Student: Which surface does this nanobody cover on its target, the Bacillus velezensis UPF0342 protein RBAM_010030?

The target sequence is: MAVHFYDAAYDLEKALRNSDEYSRLRGLYDQVNADESAKRMFDNFRNVQLQLQQKQMSGEEITQEEVEQAQKTVALVQQHELISQLMEAEQRMSMLIGELNKIIMKPLEELYGSQQ

The starting binder is: QVQLVESGGGLVQPGGSLRLSCAASGFPFSLFDMNWVRQPPGKGLEWVSDISFTFGTTTYADSVEGRFTIIRDNDKKMVYLQMTSLKTEDTAVYYCARGRIPVHPWLGPGILDYEGQGTQVTVSS

Structure prediction before any mutation:
Amino acid sequence: MAVHFYDAAYDLEKALRNSDEYSRLRGLYDQVNADESAKRMFDNFRNVQLQLQQKQMSGEEITQEEVEQAQKTVALVQQHELISQLMEAEQRMSMLIGELNKIIMKPLEELYGSQQ
Amino acid sequence: QVQLVESGGGLVQPGGSLRLSCAASGFPFSLFDMNWVRQPPGKGLEWVSDISFTFGTTTYADSVEGRFTIIRDNDKKMVYLQMTSLKTEDTAVYYCARGRIPVHPWLGPGILDYEGQGTQVTVSS
């Protein structure tokens, strides 16, 4: 093995793939994508988020029509049982990734004295 | 025009409590994650807490977890920070901050793209 550092990184990837958090996320993702109605709703929500993020980053104003569309898509996904479960699983994965990142970043935080 | 106005700061003794408020206007409040950050005397900005727009999920810096509670009210366009068991280390100017609209949840809150003018909290005997 030429680089021990990357071997550790791949071990972490393997552990993540085998985690309960990933198993639940993957199962819900597959269920949403297998349900055509749920898939369309979730994909639309993601596309609206992406469009708004691109406008925010470019400094463009978000129009009233875009706000109304986004509010409707948020309301729909909040009330959809399967999508809500998927988004909860995504959030648990986000927390796990955040904790792992704190561990990974610790040497740099110690060197520079900045918070995480 | 985006506006975040913090209030509720003041002088409090160690072990005391305060509730900070943040009034938001000029943007679609219900579509943004909201944050509290603070700047202790002579130090840089320190992230304190986040509340998500989707399900109201809260996260906290280790230094305040268990003592502070972030709350949002979409109808009133308000964010609150309920602080208890205050310590001298909590002395800072506290800012309410808007997060960027997230693309993926595991990327975290990302860059905070607007902050209010702040409210001073002083914890001293």

Tutor: It covers a helical surface that mixes hydrophobic target residues, such as L52, V74 and M87, with glutamines, including Q49, Q56 and Q91. The structures and all effects on binding come from computational prediction, not measurement. Numbering is sequential along each chain and follows no antibody scheme. Replacements are always in the binder, and each design is built on and compared with the best so far, called the reference.

Student: Binder W106 rests against target E90 and S94. What does W106Y do?

Tutor: It is predicted to be tolerated, with no gain, so the reference stays. Tyrosine only grazes target S94 and I97, suggesting that the larger ring's packing is not essential.

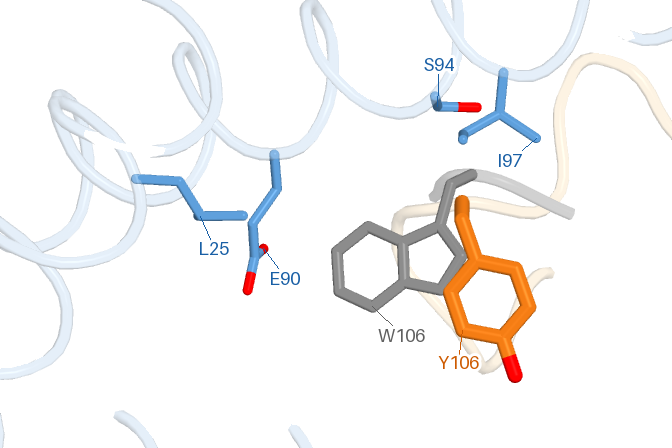
W106Y near target E90, S94 and I97, with the old side chain gray, the new one orange and target residues blue. Dashes in these pictures mark polar contacts in a single prediction; a bond that most other predictions lack is treated as absent in the text.

Student: And F55L/T57S? F55 lies against target S84 and M87, and T57 against Q91.

Tutor: The pair is computed to be neutral and is not kept. Leucine meets target M87 and E88, while serine just brushes Q91. A smaller hydrophobic side chain seems adequate at 55.

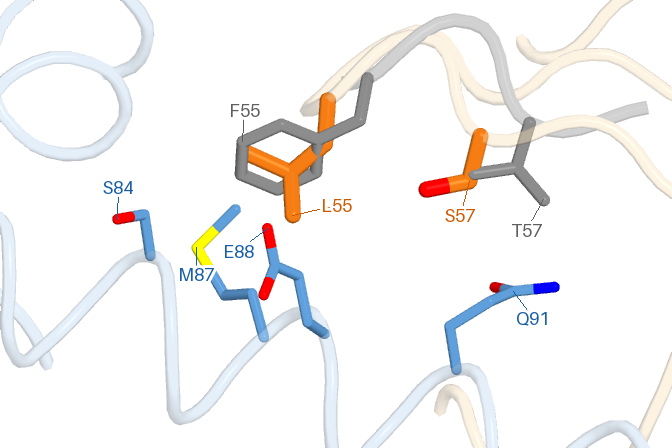
F55L/T57S with target S84, M87, E88 and Q91.

Student: P105 touches target E90 and has a backbone hydrogen bond to S94. What about P105H?

Tutor: Predicted binding is about the same, leaving the reference in place. Histidine keeps both interactions, which may explain why.

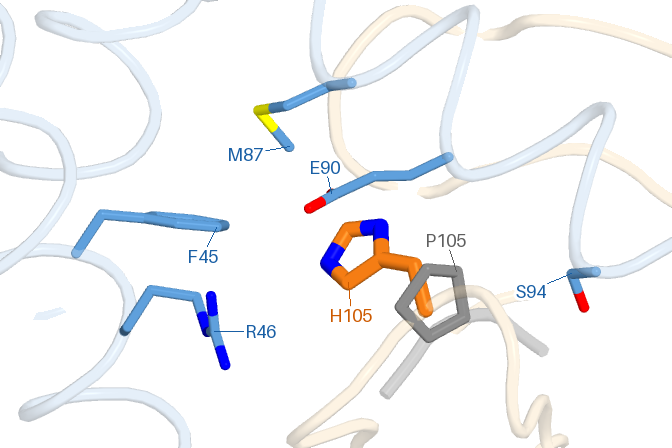
P105H among target F45, R46, M87, E90 and S94.

Student: How does T57L/R98N/I101F fare? T57 contacts target Q91, R98 skims Q56, and I101 sits against L52 and Q56, with backbone hydrogen bonds to Q53 and Q56.

Tutor: It is a poorer predicted binder. The nanobody cannot be placed reliably, so there are no new contacts to interpret and no single replacement to blame.

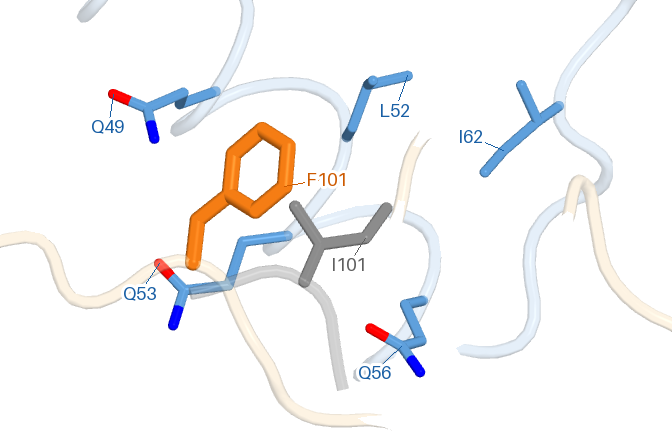
I101F beside target Q49, L52, Q53 and Q56.

Student: Consider F32Y/T57R/W106F. F32 touches target Q56, T57 touches Q91, and W106 touches E90 and S94.

Tutor: That combination is computed to be unfavorable. Its binding geometry is also uncertain, which leaves the cause open.

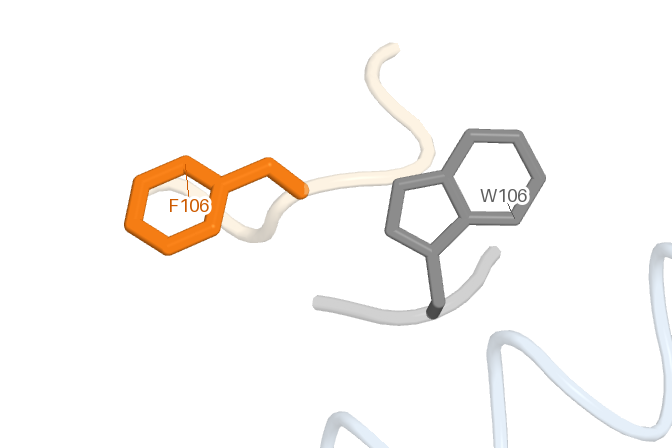
W106F, with the old binder laid onto the new pose and no target residue near enough to draw.

Student: What of F53Y/T57S/P102T? F53 leans on target V74, T57 on Q91, and P102 has a backbone hydrogen bond to Q49.

Tutor: This design is predicted to be advantageous and becomes the reference. Y53 keeps target V74 and adds a hydrogen bond to Q49, S57 still meets Q91, and T102 only brushes Q49 and Q53. Tyrosine plausibly suits this mixed patch, offering a ring to the valine and a hydroxyl to the glutamine, although its effect is not isolated.

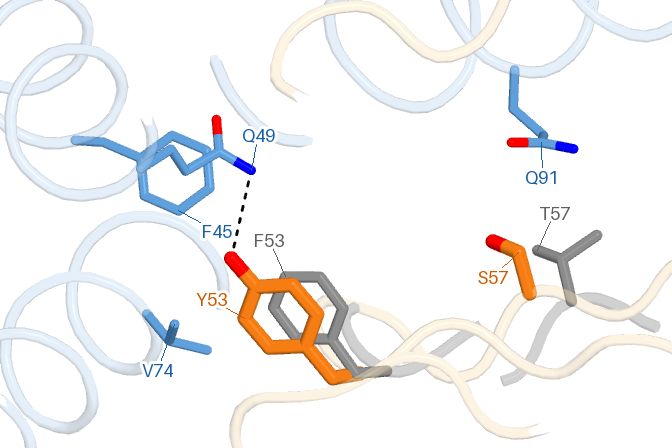
F53Y/T57S with target F45, Q49, V74 and Q91.

Student: F55 now nestles among target V77, Q78, S84 and M87. What happens with F55W?

Tutor: The replacement is predicted to be damaging. Tryptophan keeps those partners except V77, and binder Y53 loses target V74. The larger ring may disturb the fit of the surrounding loop.

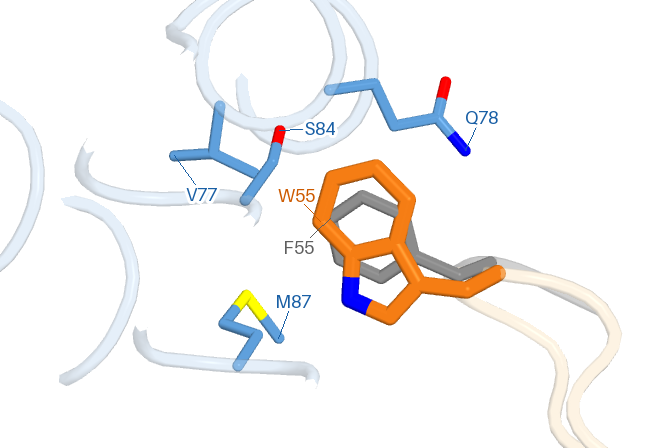
F55W among target V77, Q78, S84 and M87.

Student: And T54L/F55K/P105N? T54 touches target F45 and M87, with a backbone hydrogen bond to Q78. F55 occupies the patch just described, and P105 engages target S94.

Tutor: The result is a poorer predicted binder, with no dependable placement. Putting a charge on a partly hydrophobic patch could be costly, but no contacts are available to support that guess.

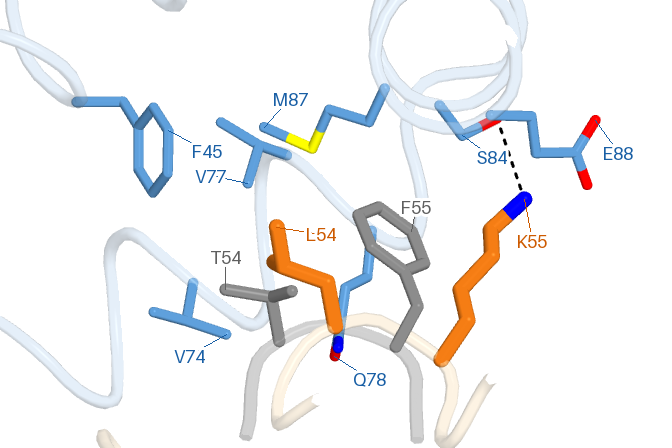
T54L/F55K near target F45, V77, Q78 and M87.

Student: What about L31F/R100A/I101F? L31 contacts target V67 and A70, R100 contacts Q56, and I101 lies against L52 and Q53 while keeping its backbone bonds.

Tutor: It is computed to be strongly unfavorable, and the complex is too uncertain to interpret. Both designs containing I101F fare badly, but both carry other replacements too.

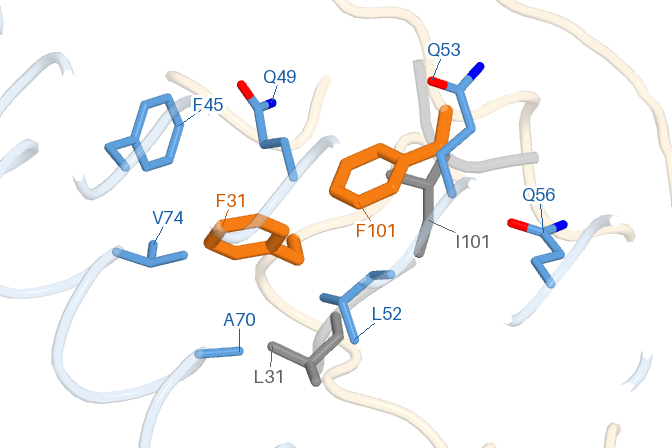
L31F/I101F with target L52, Q53, Q56, A70 and V74.

Student: Take I101T alone, where isoleucine touches target L52 and Q53 and bonds through its backbone to Q53 and Q56.

Tutor: It is predicted to be tolerated, without displacing the reference. Threonine keeps the backbone bonds, touches target Q49 and adds a side-chain hydrogen bond to Q56. That polar contact may offset the lost packing against L52.

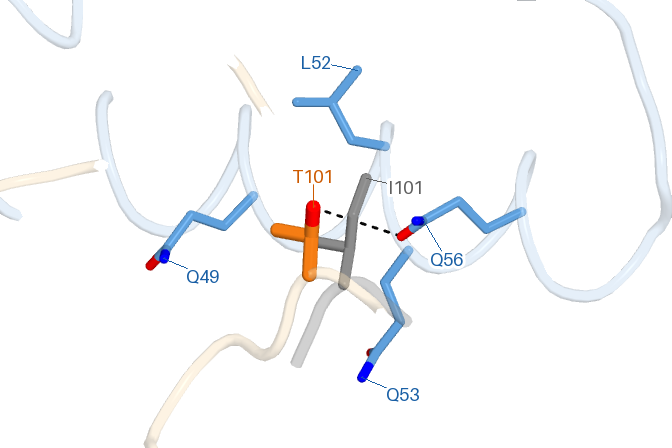
I101T beside target Q49, L52, Q53 and Q56.

Student: And I101L, starting from those same contacts?

Tutor: This too is computed to be neutral, so isoleucine stays. Leucine rests against target L52, Q53 and Q56 and preserves the backbone bonds. Several small or medium side chains apparently fit here.

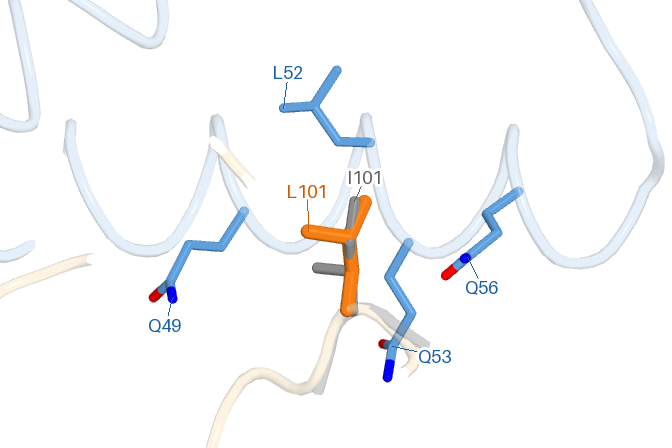
I101L beside target Q49, L52, Q53 and Q56.

Student: What does F55G do, given the ring's contacts with target V77, Q78, S84 and M87?

Tutor: It is predicted to be damaging. Glycine makes no lasting contact, the nanobody shifts, and binder S30 loses its hydrogen bond to target Q71. A side chain at 55 probably helps hold the binder in position.

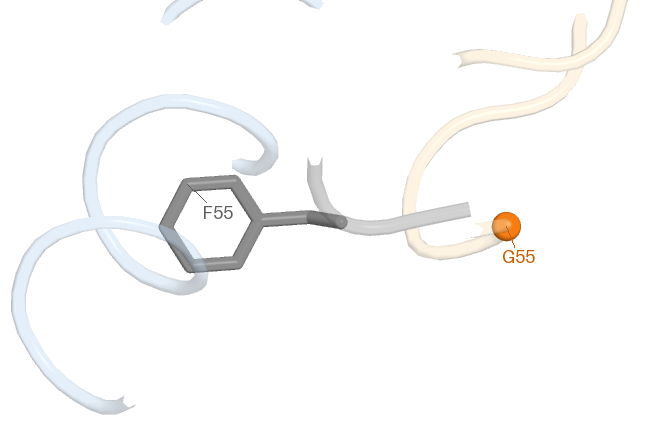
F55G, with the old binder laid onto the new pose and no target residue near enough to draw.

Student: How about T54F/G99T/W106R? T54 meets target F45, M87 and Q78, G99 grazes Q56, and W106 lies on E90 and S94.

Tutor: That design is a poorer predicted binder. F54 touches target V77, Q78 and M87 but loses F45 and the backbone bond. T99 has no stable partner, and R106 trades packing for a backbone bond to target S94. Binder Y53 also loses its bond to target Q49. Any of these losses could contribute.

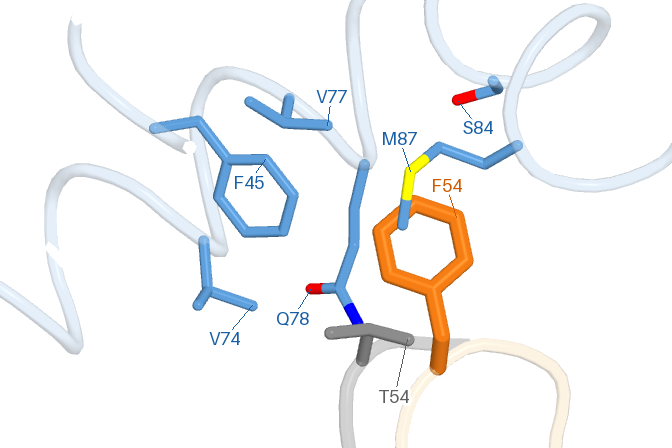
T54F among target F45, V74, V77, Q78 and M87.

Student: And T54I alone, from the same position by target F45, M87 and Q78?

Tutor: It is computed to be slightly favorable and joins the reference. Isoleucine keeps those interactions and also reaches target V74. It branches like threonine but has no hydroxyl, which probably suits these hydrophobic neighbors.

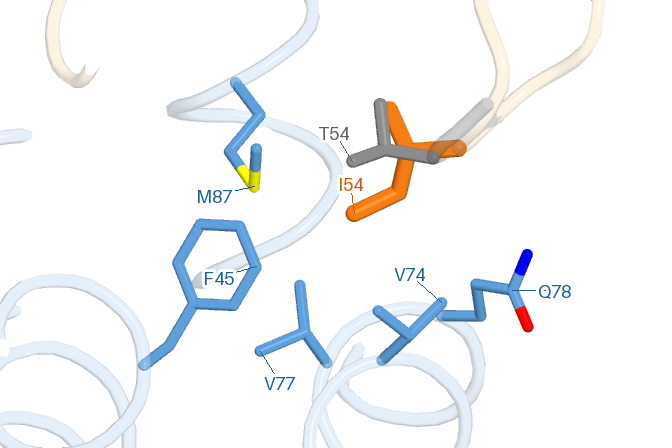
T54I among target F45, V74, Q78 and M87.

Student: What of F55L/P109V? F55 now touches target Q78, S84 and M87, while P109 has no consistent partner.

Tutor: This is a slightly better predicted binder, and both replacements carry forward. L55 meets target S84, M87 and E88, and V109 reaches S94 and I97. The added valine contact may help, but neither replacement appears alone, so the credit cannot be divided.

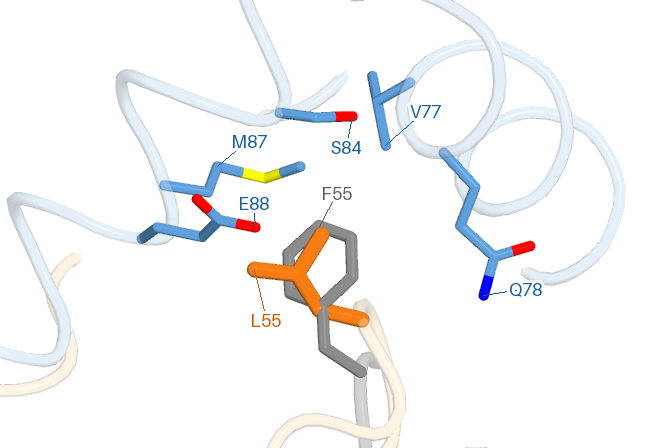
F55L with target V77, Q78, S84, M87 and E88.

Student: S52 makes only glancing contact with target Q91. What does S52R do?

Tutor: It is predicted to be advantageous, giving a new reference. Arginine lies against target Q91 and hydrogen-bonds to it. Its length probably carries hydrogen-bond donors to an amide that serine can hardly reach.

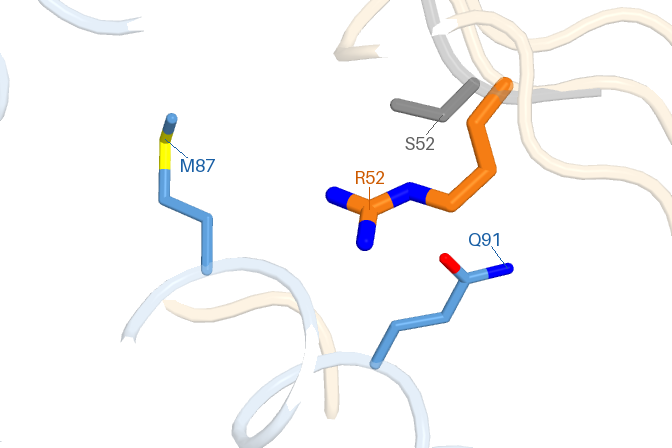
S52R near target M87 and Q91.

Student: V103 sits against target R46 and L50, with a backbone hydrogen bond to Q53. What about V103W?

Tutor: That replacement is predicted to be severely damaging. Tryptophan keeps those contacts and even bonds to the backbone of target R46, so the local picture does not explain it. Elsewhere, binder R52 loses its bond to target Q91, and binder L55 and P105 lose some packing. The bulky ring may unsettle the wider interface.

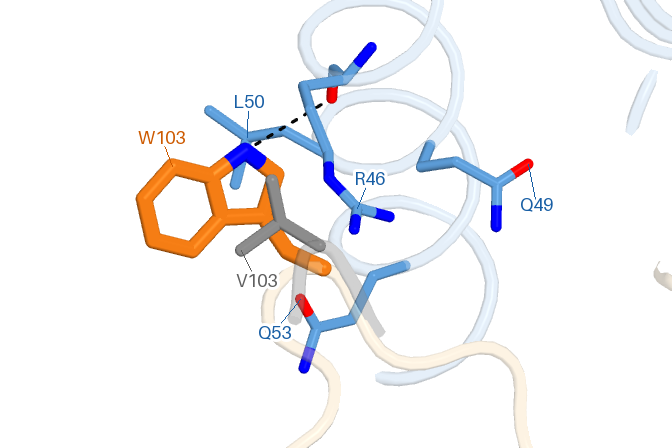
V103W beside target R46, Q49, L50 and Q53.

Student: And S57T/I101H/V103F? S57 hydrogen-bonds to target Q91, I101 touches L52 and Q56, and V103 has the contacts just described.

Tutor: The combination is computed to be unfavorable. T57 keeps the bond to target Q91, H101 adds one to Q56, and F103 retains valine's partners. However, binder R52 loses contact with target Q91. This echoes V103W and hints that bulk at 103 is costly, though the other replacements may contribute.

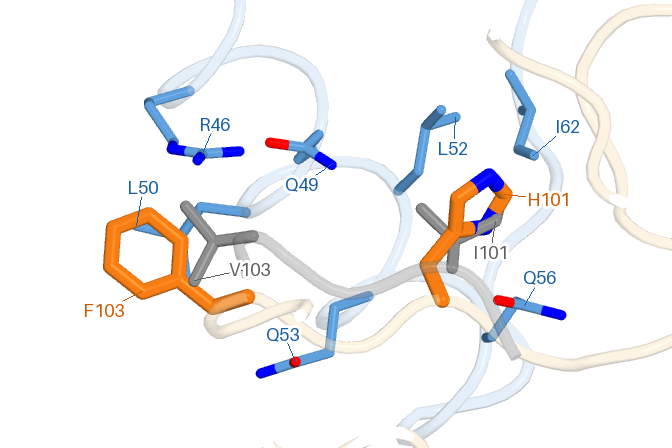
I101H/V103F with target R46, L50, L52, Q53 and Q56.

Student: Which design is best overall?

Tutor: The one carrying S52R/F53Y/T54I/F55L/T57S/P102T/P109V. It is a far better predicted binder than the start, although confidence in its modelled interface is only moderate.

Its sequence is: QVQLVESGGGLVQPGGSLRLSCAASGFPFSLFDMNWVRQPPGKGLEWVSDIRYILGSTTYADSVEGRFTIIRDNDKKMVYLQMTSLKTEDTAVYYCARGRITVHPWLGVGILDYEGQGTQVTVSS

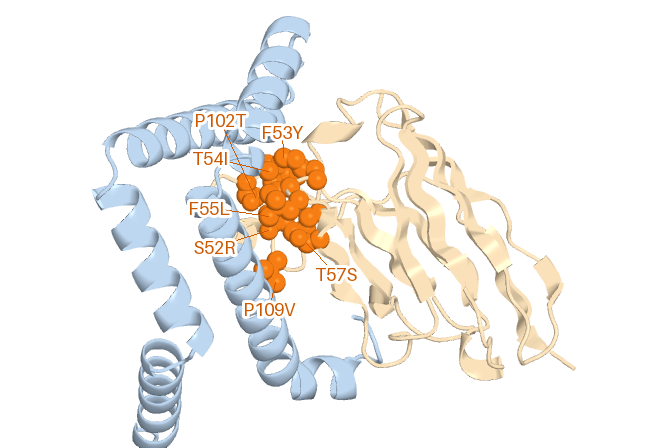
The final complex, with the target pale blue, the binder pale orange and side chains that differ from the start as orange spheres.

Student: So what does this target want from a binder?

Tutor: The predictions favor hydrogen bonds to its glutamines alongside moderately sized hydrophobic side chains. In the binder, that means a long donor at 52 for target Q91 and isoleucine at 54 for target F45, V74 and M87. With less direct evidence, they favor tyrosine at 53 for target Q49 and V74, leucine at 55, a small polar residue at 57 and valine at 109.

Binder positions 101 and 103 supply backbone bonds to target Q56 and Q53. Isoleucine, leucine or threonine serves at 101, and valine is preferred over tryptophan at 103. The predictions discourage glycine or tryptophan at 55 and, more tentatively, aromatic rings at 54 and 101 or phenylalanine at 103. An extra local contact seems worth little if it disturbs the rest of the interface.